Our target is a putative RelE-like toxin from Acetobacter, and the sequence used here may be just one domain of the protein. The site is a largely helical surface, rich in lysine and flanked by a strand near the N-terminus. The binder is a nanobody of 118 residues, numbered sequentially along the chain rather than by an antibody scheme.

Here is the target: MSLYSVDMLDAAKKELAALPKTENNQIIKRLIKLQHNPHIPALALSGNLAGCYEIKLRTAGIRAVYSVDDGKMTLLVIAIGKRERKQVYKTASDRFNE

And here is the starting nanobody: EVQLVESGGGLVQPGGSLRLSCAASGYTVSSRHNGWYRQAPGKGREFVAAILDDGSTPYADSVKGRFTISRDNSKNTVYLQMNSLRAEDTAVYYCAAPEVGSVNPAYWGQGTQVTVSS

Backbone model:
């Protein structure tokens, strides 16, 4: 089976649950599609988040940051939040690099 | 106990159509997302389509515009309408559903064979 499982940090689970239903469903929709192929070069992040990717909900200004472990066939959601002032990326970097 | 039973597979010519059904029991199809996946011989399972509880319908790029997922809540059934079928659509088609609150498929049907051949 070439389907990646989705895992989430506990903090990311809480962030997902706090989203309005519309945005929550948009994140789930993107994760379902990514389970087939989570390596999307156009979504790749750099710098302190090299090796991670992002999901963009452009209308809502929401971002989800995830990493991929090919050995475990796992997509790990690290952080979900507003793009505003790059806060979600700072949060994701702290969680990813700790 | 969640059970999923696929039906509607068969042999069809290129350009033809089929409608697959997934009869669900043990949960209400509108209460979580439901998906169709397929597996060709010697390959892994791949995502085809899903229908979320809010009715939104993501599709794999390879089937977008040709396949339509839908549900009938009164029959607790999910459908996959497959149009403009191609040889590369030949596979066993599975429906699947997650545990409550999860993204990952947890329950799978037995599969129904779709063969596209002239």
């Amino acid at each position: 089976m070439s389907l990646y499982s989705v895992d989430m940090l506990d903090a990311a689970k809480k962030e997902l649950a706090a989203l309005p239903k519309t945005e929550n469903n948009q994140i789930i929709k993107r994760l379902i599609k990514l389970q087939h192929n989570p390596h999307i070069p156009a979504l790749a992040l750099s710098g302190n988040l090299a090796g991670c990717y992002e999901i963009k909900l452009r209308t809502a200004g929401i971002r989800a940051v995830y990493s991929v472990d090919d050995g475990k066939m796992t997509l790990l959601v690290i952080a979900i939040g507003k793009r505003e002032r790059k806060q979600v990326y700072k949060t994701a970097s702290d969680r990813f690099n700790e | 106990e969640v059970q999923l039973v696929e039906s509607g597979g068969g042999l069809v010519q290129p350009g033809g159509s089929l409608r697959l059904s997934c009869a669900a029991s043990g949960y209400t199809v509108s209460s979580r997302h439901n998906g169709w996946y397929r597996q060709a011989p010697g390959k892994g399972r791949e995502f085809v389509a899903a229908i979320l509880d809010d009715g939104s319908t993501p599709y794999a790029d390879s089937v977008k515009g040709r396949f339509t997922i839908s549900r009938d809540n009164s029959k607790n059934t999910v459908y996959l309408q497959m149009n403009s079928l191609r040889a590369e659509d030949t596979a066993v088609y599975y429906c699947a559903a997650p545990e409550v609150g999860s993204v990952n498929p947890a329950y799978w049907g037995q599969g129904t064979q779709v063969t596209v051949s002239s």

Every structure and every effect on binding that we discuss is computed, and none is measured.

At the start, the nanobody's CDR2 loop faces target Lys21, Asn25, Lys29 and Lys33. Its CDR3 loop reaches target Val6 on the strand and Ile28, Leu31, Ile32 and Gln35 on a helix, and its framework also makes contact. Each design swaps residues in the nanobody and is compared with the parent, meaning the best design so far.

We begin in CDR3 with asparagine 104 to tyrosine, and computed binding goes far down. Asn104 lies against the target's strand, hydrogen bonding to the backbone of Val6 and also to Gln35 on the helix. With tyrosine, no reliable complex is predicted. A compact amide can bridge those two partners, while a long aromatic side chain probably cannot fit the same space.

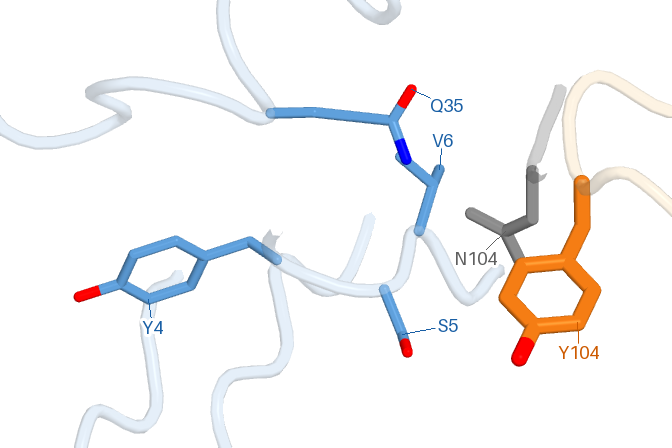
Asparagine 104 to tyrosine near target Val6 and Gln35, with the old side chain in gray, the new one in orange and target residues in blue. The close-ups each come from a single predicted structure, whose polar contacts are dashed; the text follows the consensus of the predictions, so the two can differ.

Next is proline 98 to tryptophan, also in CDR3, which comes out ahead in the prediction. The proline has no lasting contact with the target, whereas the tryptophan rests on Ile32. Nanobody His33 and Val103 leave that isoleucine, Val103 picks up target Met8, and framework Phe47 gains packing and a backbone hydrogen bond with target His36. The benefit could come from covering a hydrophobic side chain or from this wider resettling. This design becomes the parent.

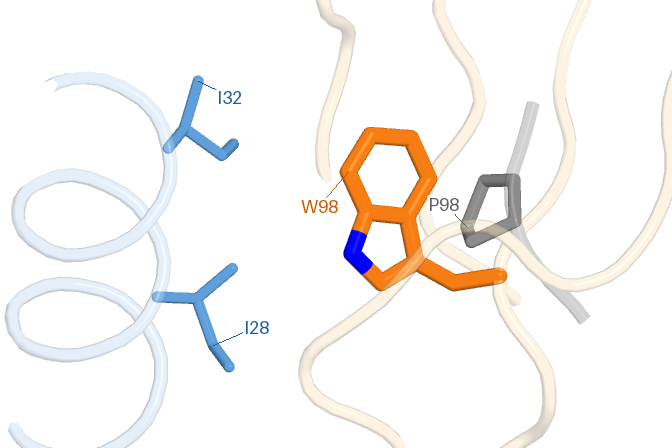
Proline 98 to tryptophan, with target Ile28 and Ile32.

Changing alanine 50 to tyrosine in CDR2 gives a much poorer predicted binder. The alanine only grazes target Ile32, and the tyrosine version finds no convincing placement on the target. A light contact need not mean spare room, and the ring may simply crowd the interface.

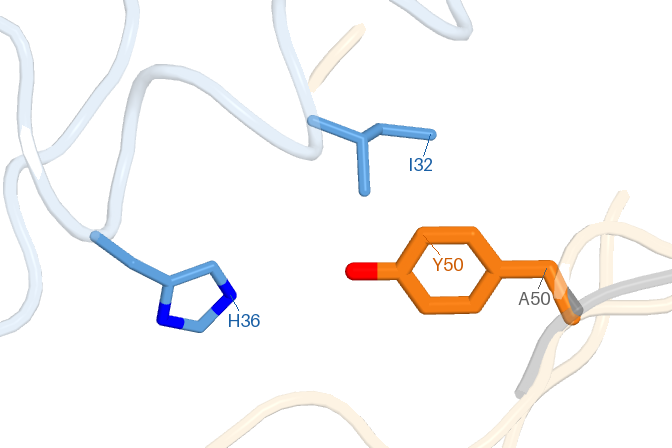
Alanine 50 to tyrosine, with target Ile32 and His36.

Now take two CDR2 swaps together, aspartate 53 to lysine and aspartate 54 to proline. The design falls far behind in the prediction. In the parent, Asp53 forms a salt bridge with target Lys21, and both aspartates hydrogen bond to target Asn25. Afterward there is no dependable binding mode. Lysine would put positive charge beside positive charge, and proline would remove a hydrogen bonding side chain while constraining the loop. Either could be responsible.

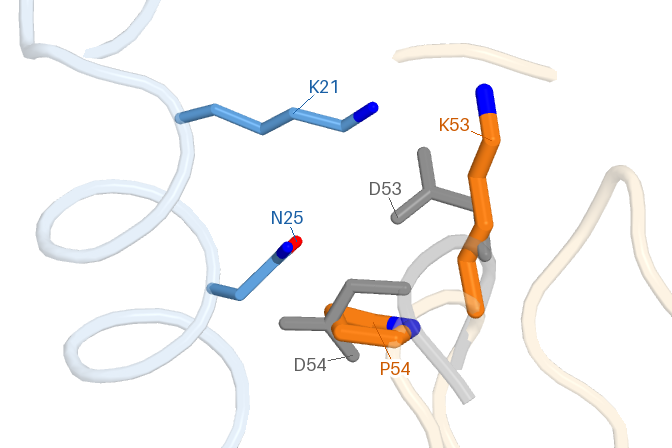
Aspartate 53 to lysine and aspartate 54 to proline, with target Lys21 and Asn25.

Further along CDR2, proline 58 to aspartate is predicted to be helpful. The proline sits against target Lys29. Aspartate keeps that contact and adds a salt bridge to target Lys33, which nanobody Phe47 now touches as well. A negative charge beside these lysines is a plausible source of the gain. We carry Asp58 forward along with Trp98.

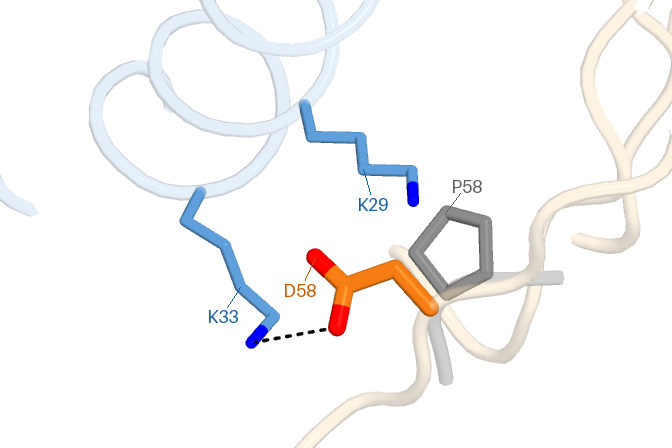
Proline 58 to aspartate, with target Lys29 and Lys33.

With glycine 101 to leucine in CDR3, computed binding stays about level. The glycine makes no regular contact, while leucine reaches the nonpolar pair Leu16 and Ala17 on the target. Nearby, nanobody Val103 trades target Met8 for Ile32 and Gln35, and nanobody His33 leaves target Ile28. The gains and losses may cancel. The parent stays as it is.

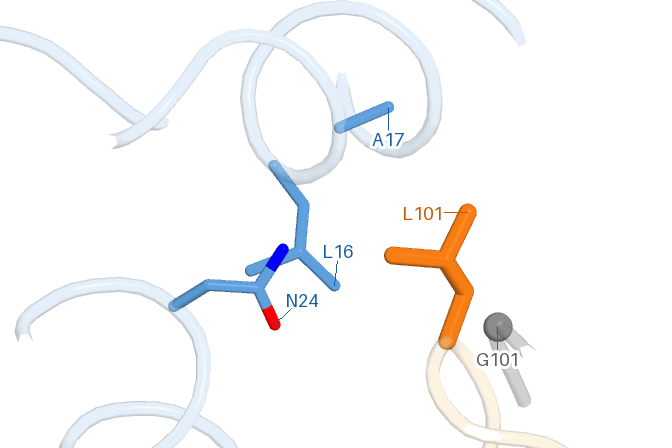
Glycine 101 to leucine, with target Leu16, Ala17 and Asn24.

Back in CDR2, we pair leucine 52 to arginine with aspartate 53 to histidine, and the result is predicted to be very harmful. Leu52 lies across target Asn25, Ile28 and Lys29, and Asp53 engages target Lys21 and Asn25. The new design cannot be placed with confidence. Adding a positive charge and removing a negative one seems a poor match for these lysines, though we cannot separate the two effects.

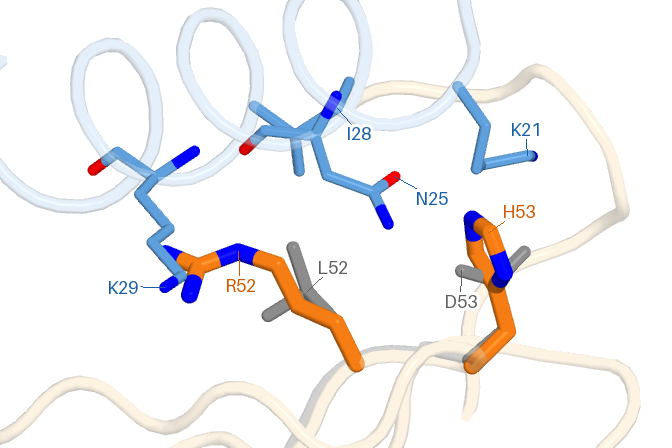
Leucine 52 to arginine and aspartate 53 to histidine, laid onto the parent's pose, with target Lys21, Asn25, Ile28 and Lys29.

The next design combines glycine 101 to leucine with valine 103 to alanine, and it is a better predicted binder. Leu101 again covers target Leu16 and Ala17. Where the valine touches target Val6, Met8, Ile28 and Leu31, alanine keeps only Val6 and Leu31. Nanobody Asp58 also settles against target Lys33.

Because leucine alone makes little difference, the alanine is what tips the comparison, although we have not seen it without the leucine. Perhaps a smaller side chain lets the loop sit more comfortably, even though it touches less. Both swaps join Trp98 and Asp58 in the new parent.

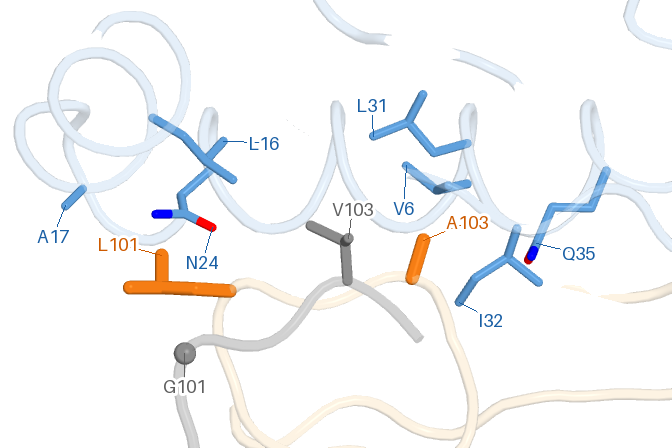
Glycine 101 to leucine and valine 103 to alanine, with target Val6, Leu16, Ala17 and Leu31.

When we make aspartate 58 to phenylalanine together with asparagine 104 to threonine, computed binding drops sharply. Phe58 moves onto target Ile32, giving up Lys29 and the salt bridge with Lys33, and nanobody Tyr59 loses its backbone hydrogen bond to Lys33. Thr104 still bonds to the backbone of target Val6, but no longer to Gln35. Polar contacts are lost at both positions, so neither swap can take the blame alone.

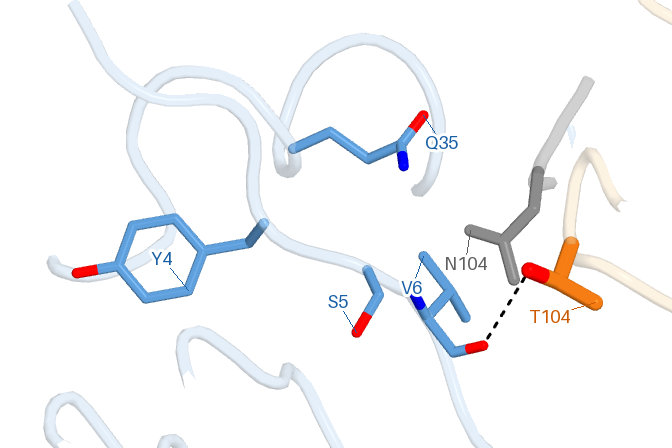
Asparagine 104 to threonine, with target Ser5, Val6 and Gln35.

Aspartate 58 to alanine plus leucine 101 to glycine comes out behind in the prediction. Ala58 still touches target Lys29 but cannot form the salt bridge to Lys33. Gly101 leaves target Leu16 and Ala17 uncovered, and nanobody Ala103 slips off target Leu31. The loss of a charge pair, of hydrophobic packing or of both could explain it.

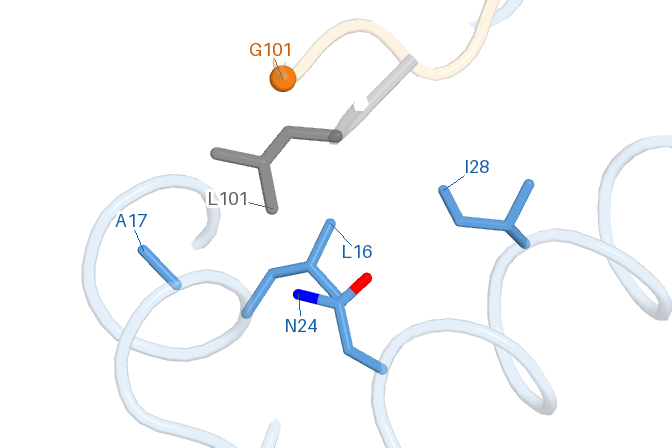
Leucine 101 to glycine, with target Leu16 and Ala17.

A single CDR2 swap, leucine 52 to asparagine, makes a far poorer predicted binder. Leucine packs against target Asn25 and Lys29, and with asparagine no trustworthy complex emerges. Those target residues have polar tips, but their carbon stems offer a surface that a leucine probably fits better than a short amide does.

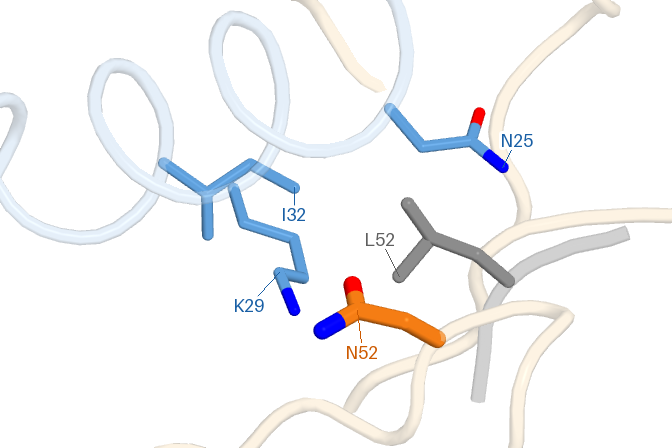
Leucine 52 to asparagine, with target Asn25, Lys29 and Ile32.

In CDR3, leucine 101 to methionine with alanine 103 to serine sends computed binding down. Methionine reaches the same target residues as leucine, Leu16 and Ala17. Serine keeps target Leu31, exchanges Val6 for Ile32 and adds a hydrogen bond to Gln35. The contacts do not clearly explain the decline, though a more flexible chain at 101 or a hydroxyl among nonpolar neighbors could carry a cost.

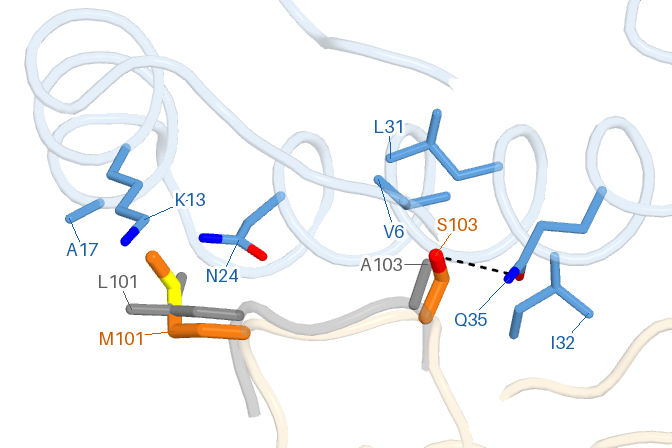
Leucine 101 to methionine and alanine 103 to serine, with target Val6, Ala17, Leu31, Ile32 and Gln35.

On its own, leucine 101 to tryptophan is predicted to be harmful. Leucine sits on target Leu16 and Ala17, while the larger ring only brushes Leu16 and Ile28. Nanobody Asp53 also loses its packing against target Lys21. This patch appears to need a matching shape more than extra hydrophobic bulk.

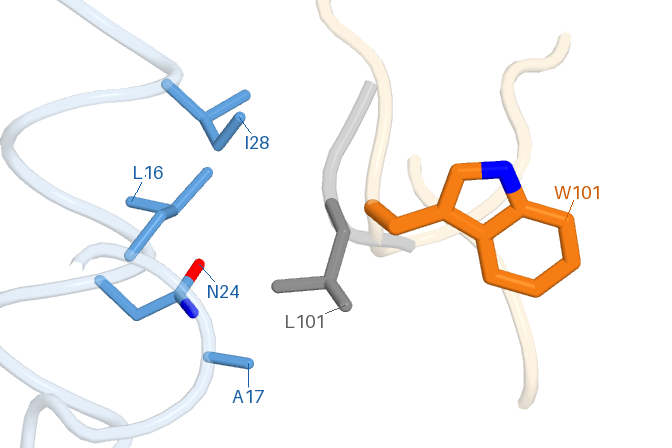
Leucine 101 to tryptophan, with target Leu16, Ala17 and Ile28.

Then comes tryptophan 98 to serine, which is predicted to be harmless, with no clear gain either. Serine gives up the contact with target Ile32, but nanobody Ala103 picks it up, and nanobody Leu52 reaches target Ile28. So the ring looks dispensable in this parent. Its neighbors may compensate, or the earlier gain may have come partly from removing proline. The parent keeps Trp98.

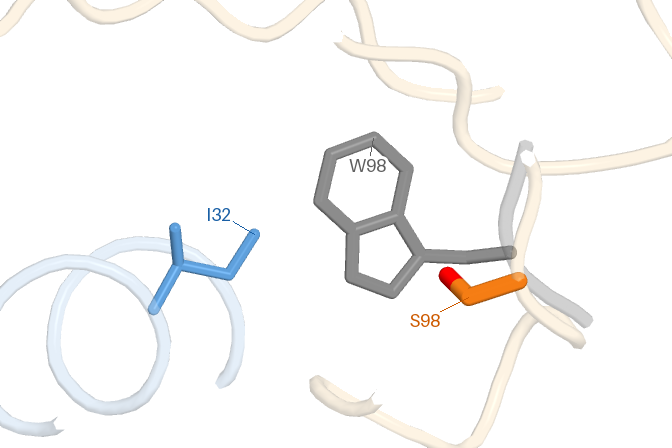
Tryptophan 98 to serine, with target Ile32.

Leucine 101 to serine, combined with alanine 103 to proline, lands well behind in the prediction. Serine loses the hold on target Leu16 and Ala17, and proline keeps target Val6 but trades Leu31 for Met8. Lost packing and a stiffened CDR3 backbone are both plausible causes.

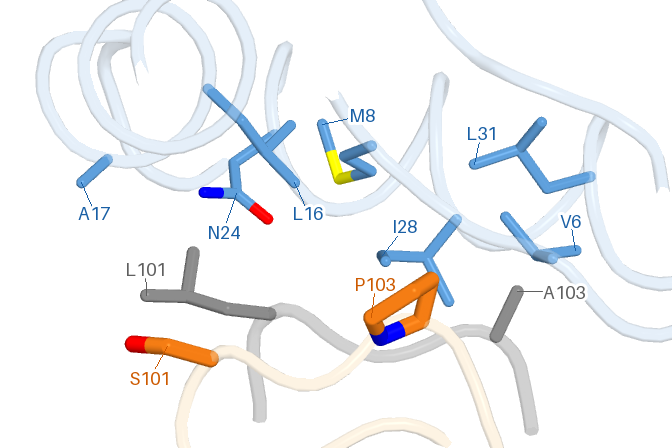
Leucine 101 to serine and alanine 103 to proline, with target Val6, Met8, Leu16, Ala17 and Leu31.

Between those positions, serine 102 to glycine lowers computed binding. Both residues merely skim target Ile28, so little changes at the swap itself. Next door, however, nanobody Leu101 comes away from target Leu16 and Ala17, while other binder residues gain contacts with target Ile28 and Met8. Serine may help hold the loop in shape, which flexible glycine would do less well.

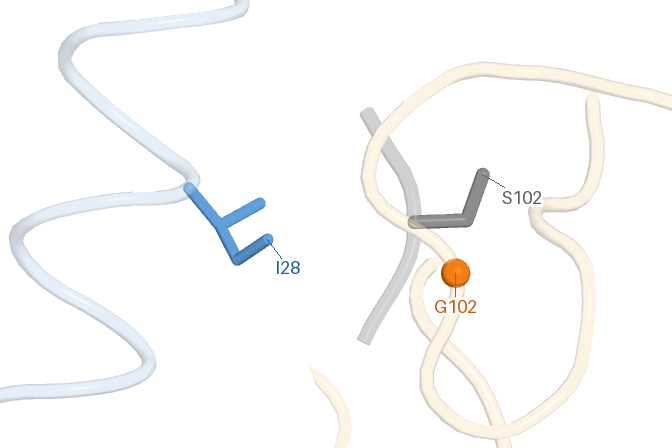
Serine 102 to glycine, with target Ile28.

Now consider leucine 52 to isoleucine in CDR2. It is predicted to be strongly harmful. Isoleucine touches target Asn25 and Lys29 just as leucine does, but packing is lost elsewhere: nanobody Asp53 from target Lys21, Asp58 from target Lys29, and Leu101 from target Leu16. Branching closer to the backbone may shift how the binder sits, though these changes hardly account for so large a fall.

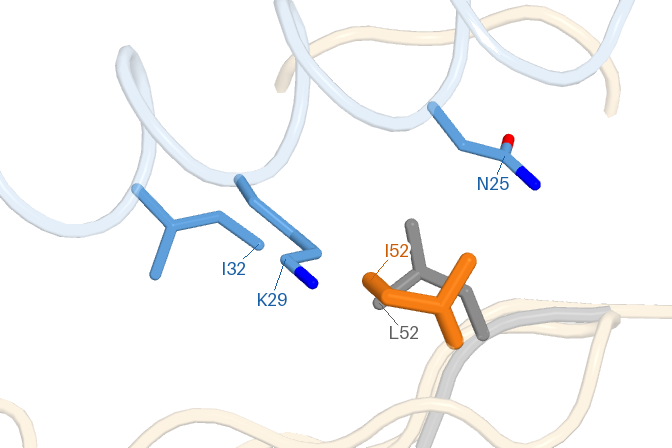
Leucine 52 to isoleucine, with target Asn25, Lys29 and Ile32.

The best design overall carries proline 98 to tryptophan, proline 58 to aspartate, glycine 101 to leucine and valine 103 to alanine. It is a far better predicted binder than the starting nanobody, and its interface is modelled with confidence.

Its sequence is: EVQLVESGGGLVQPGGSLRLSCAASGYTVSSRHNGWYRQAPGKGREFVAAILDDGSTDYADSVKGRFTISRDNSKNTVYLQMNSLRAEDTAVYYCAAWEVLSANPAYWGQGTQVTVSS

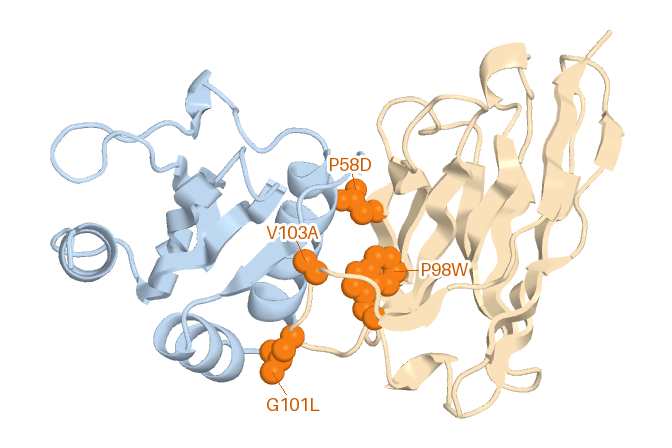
The final complex, with the target in pale blue, the nanobody in pale orange and the side chains that differ from the start as orange spheres.

So what does this target want? Along its lysine-rich helix, the predictions favor an acidic CDR2, with Asp53 facing target Lys21, Asp54 bonding to target Asn25, and Asp58 joining framework Asp61 at target Lys33. The support is clearest for Asp58, since the other two CDR2 aspartates are only changed in paired swaps. Position 52 favors leucine specifically, and even its isomer fares badly.

In CDR3, the predictions favor leucine at 101 over target Leu16 and Ala17, together with a small alanine at 103 against target Val6 and Leu31. Serine at 102 appears to support that arrangement, and asparagine at 104 links the target's Val6 backbone to Gln35. Framework Phe47 covers target Ile32 and His36, while position 98 accepts either tryptophan or serine.

The predictions argue against large aromatic rings at 50, 101 and 104, against glycine at 102, and against paired swaps that bring positive charge into CDR2 near the target's lysines. Above all, they favor side chains that match the local shape and charge, even when another choice touches more of the target.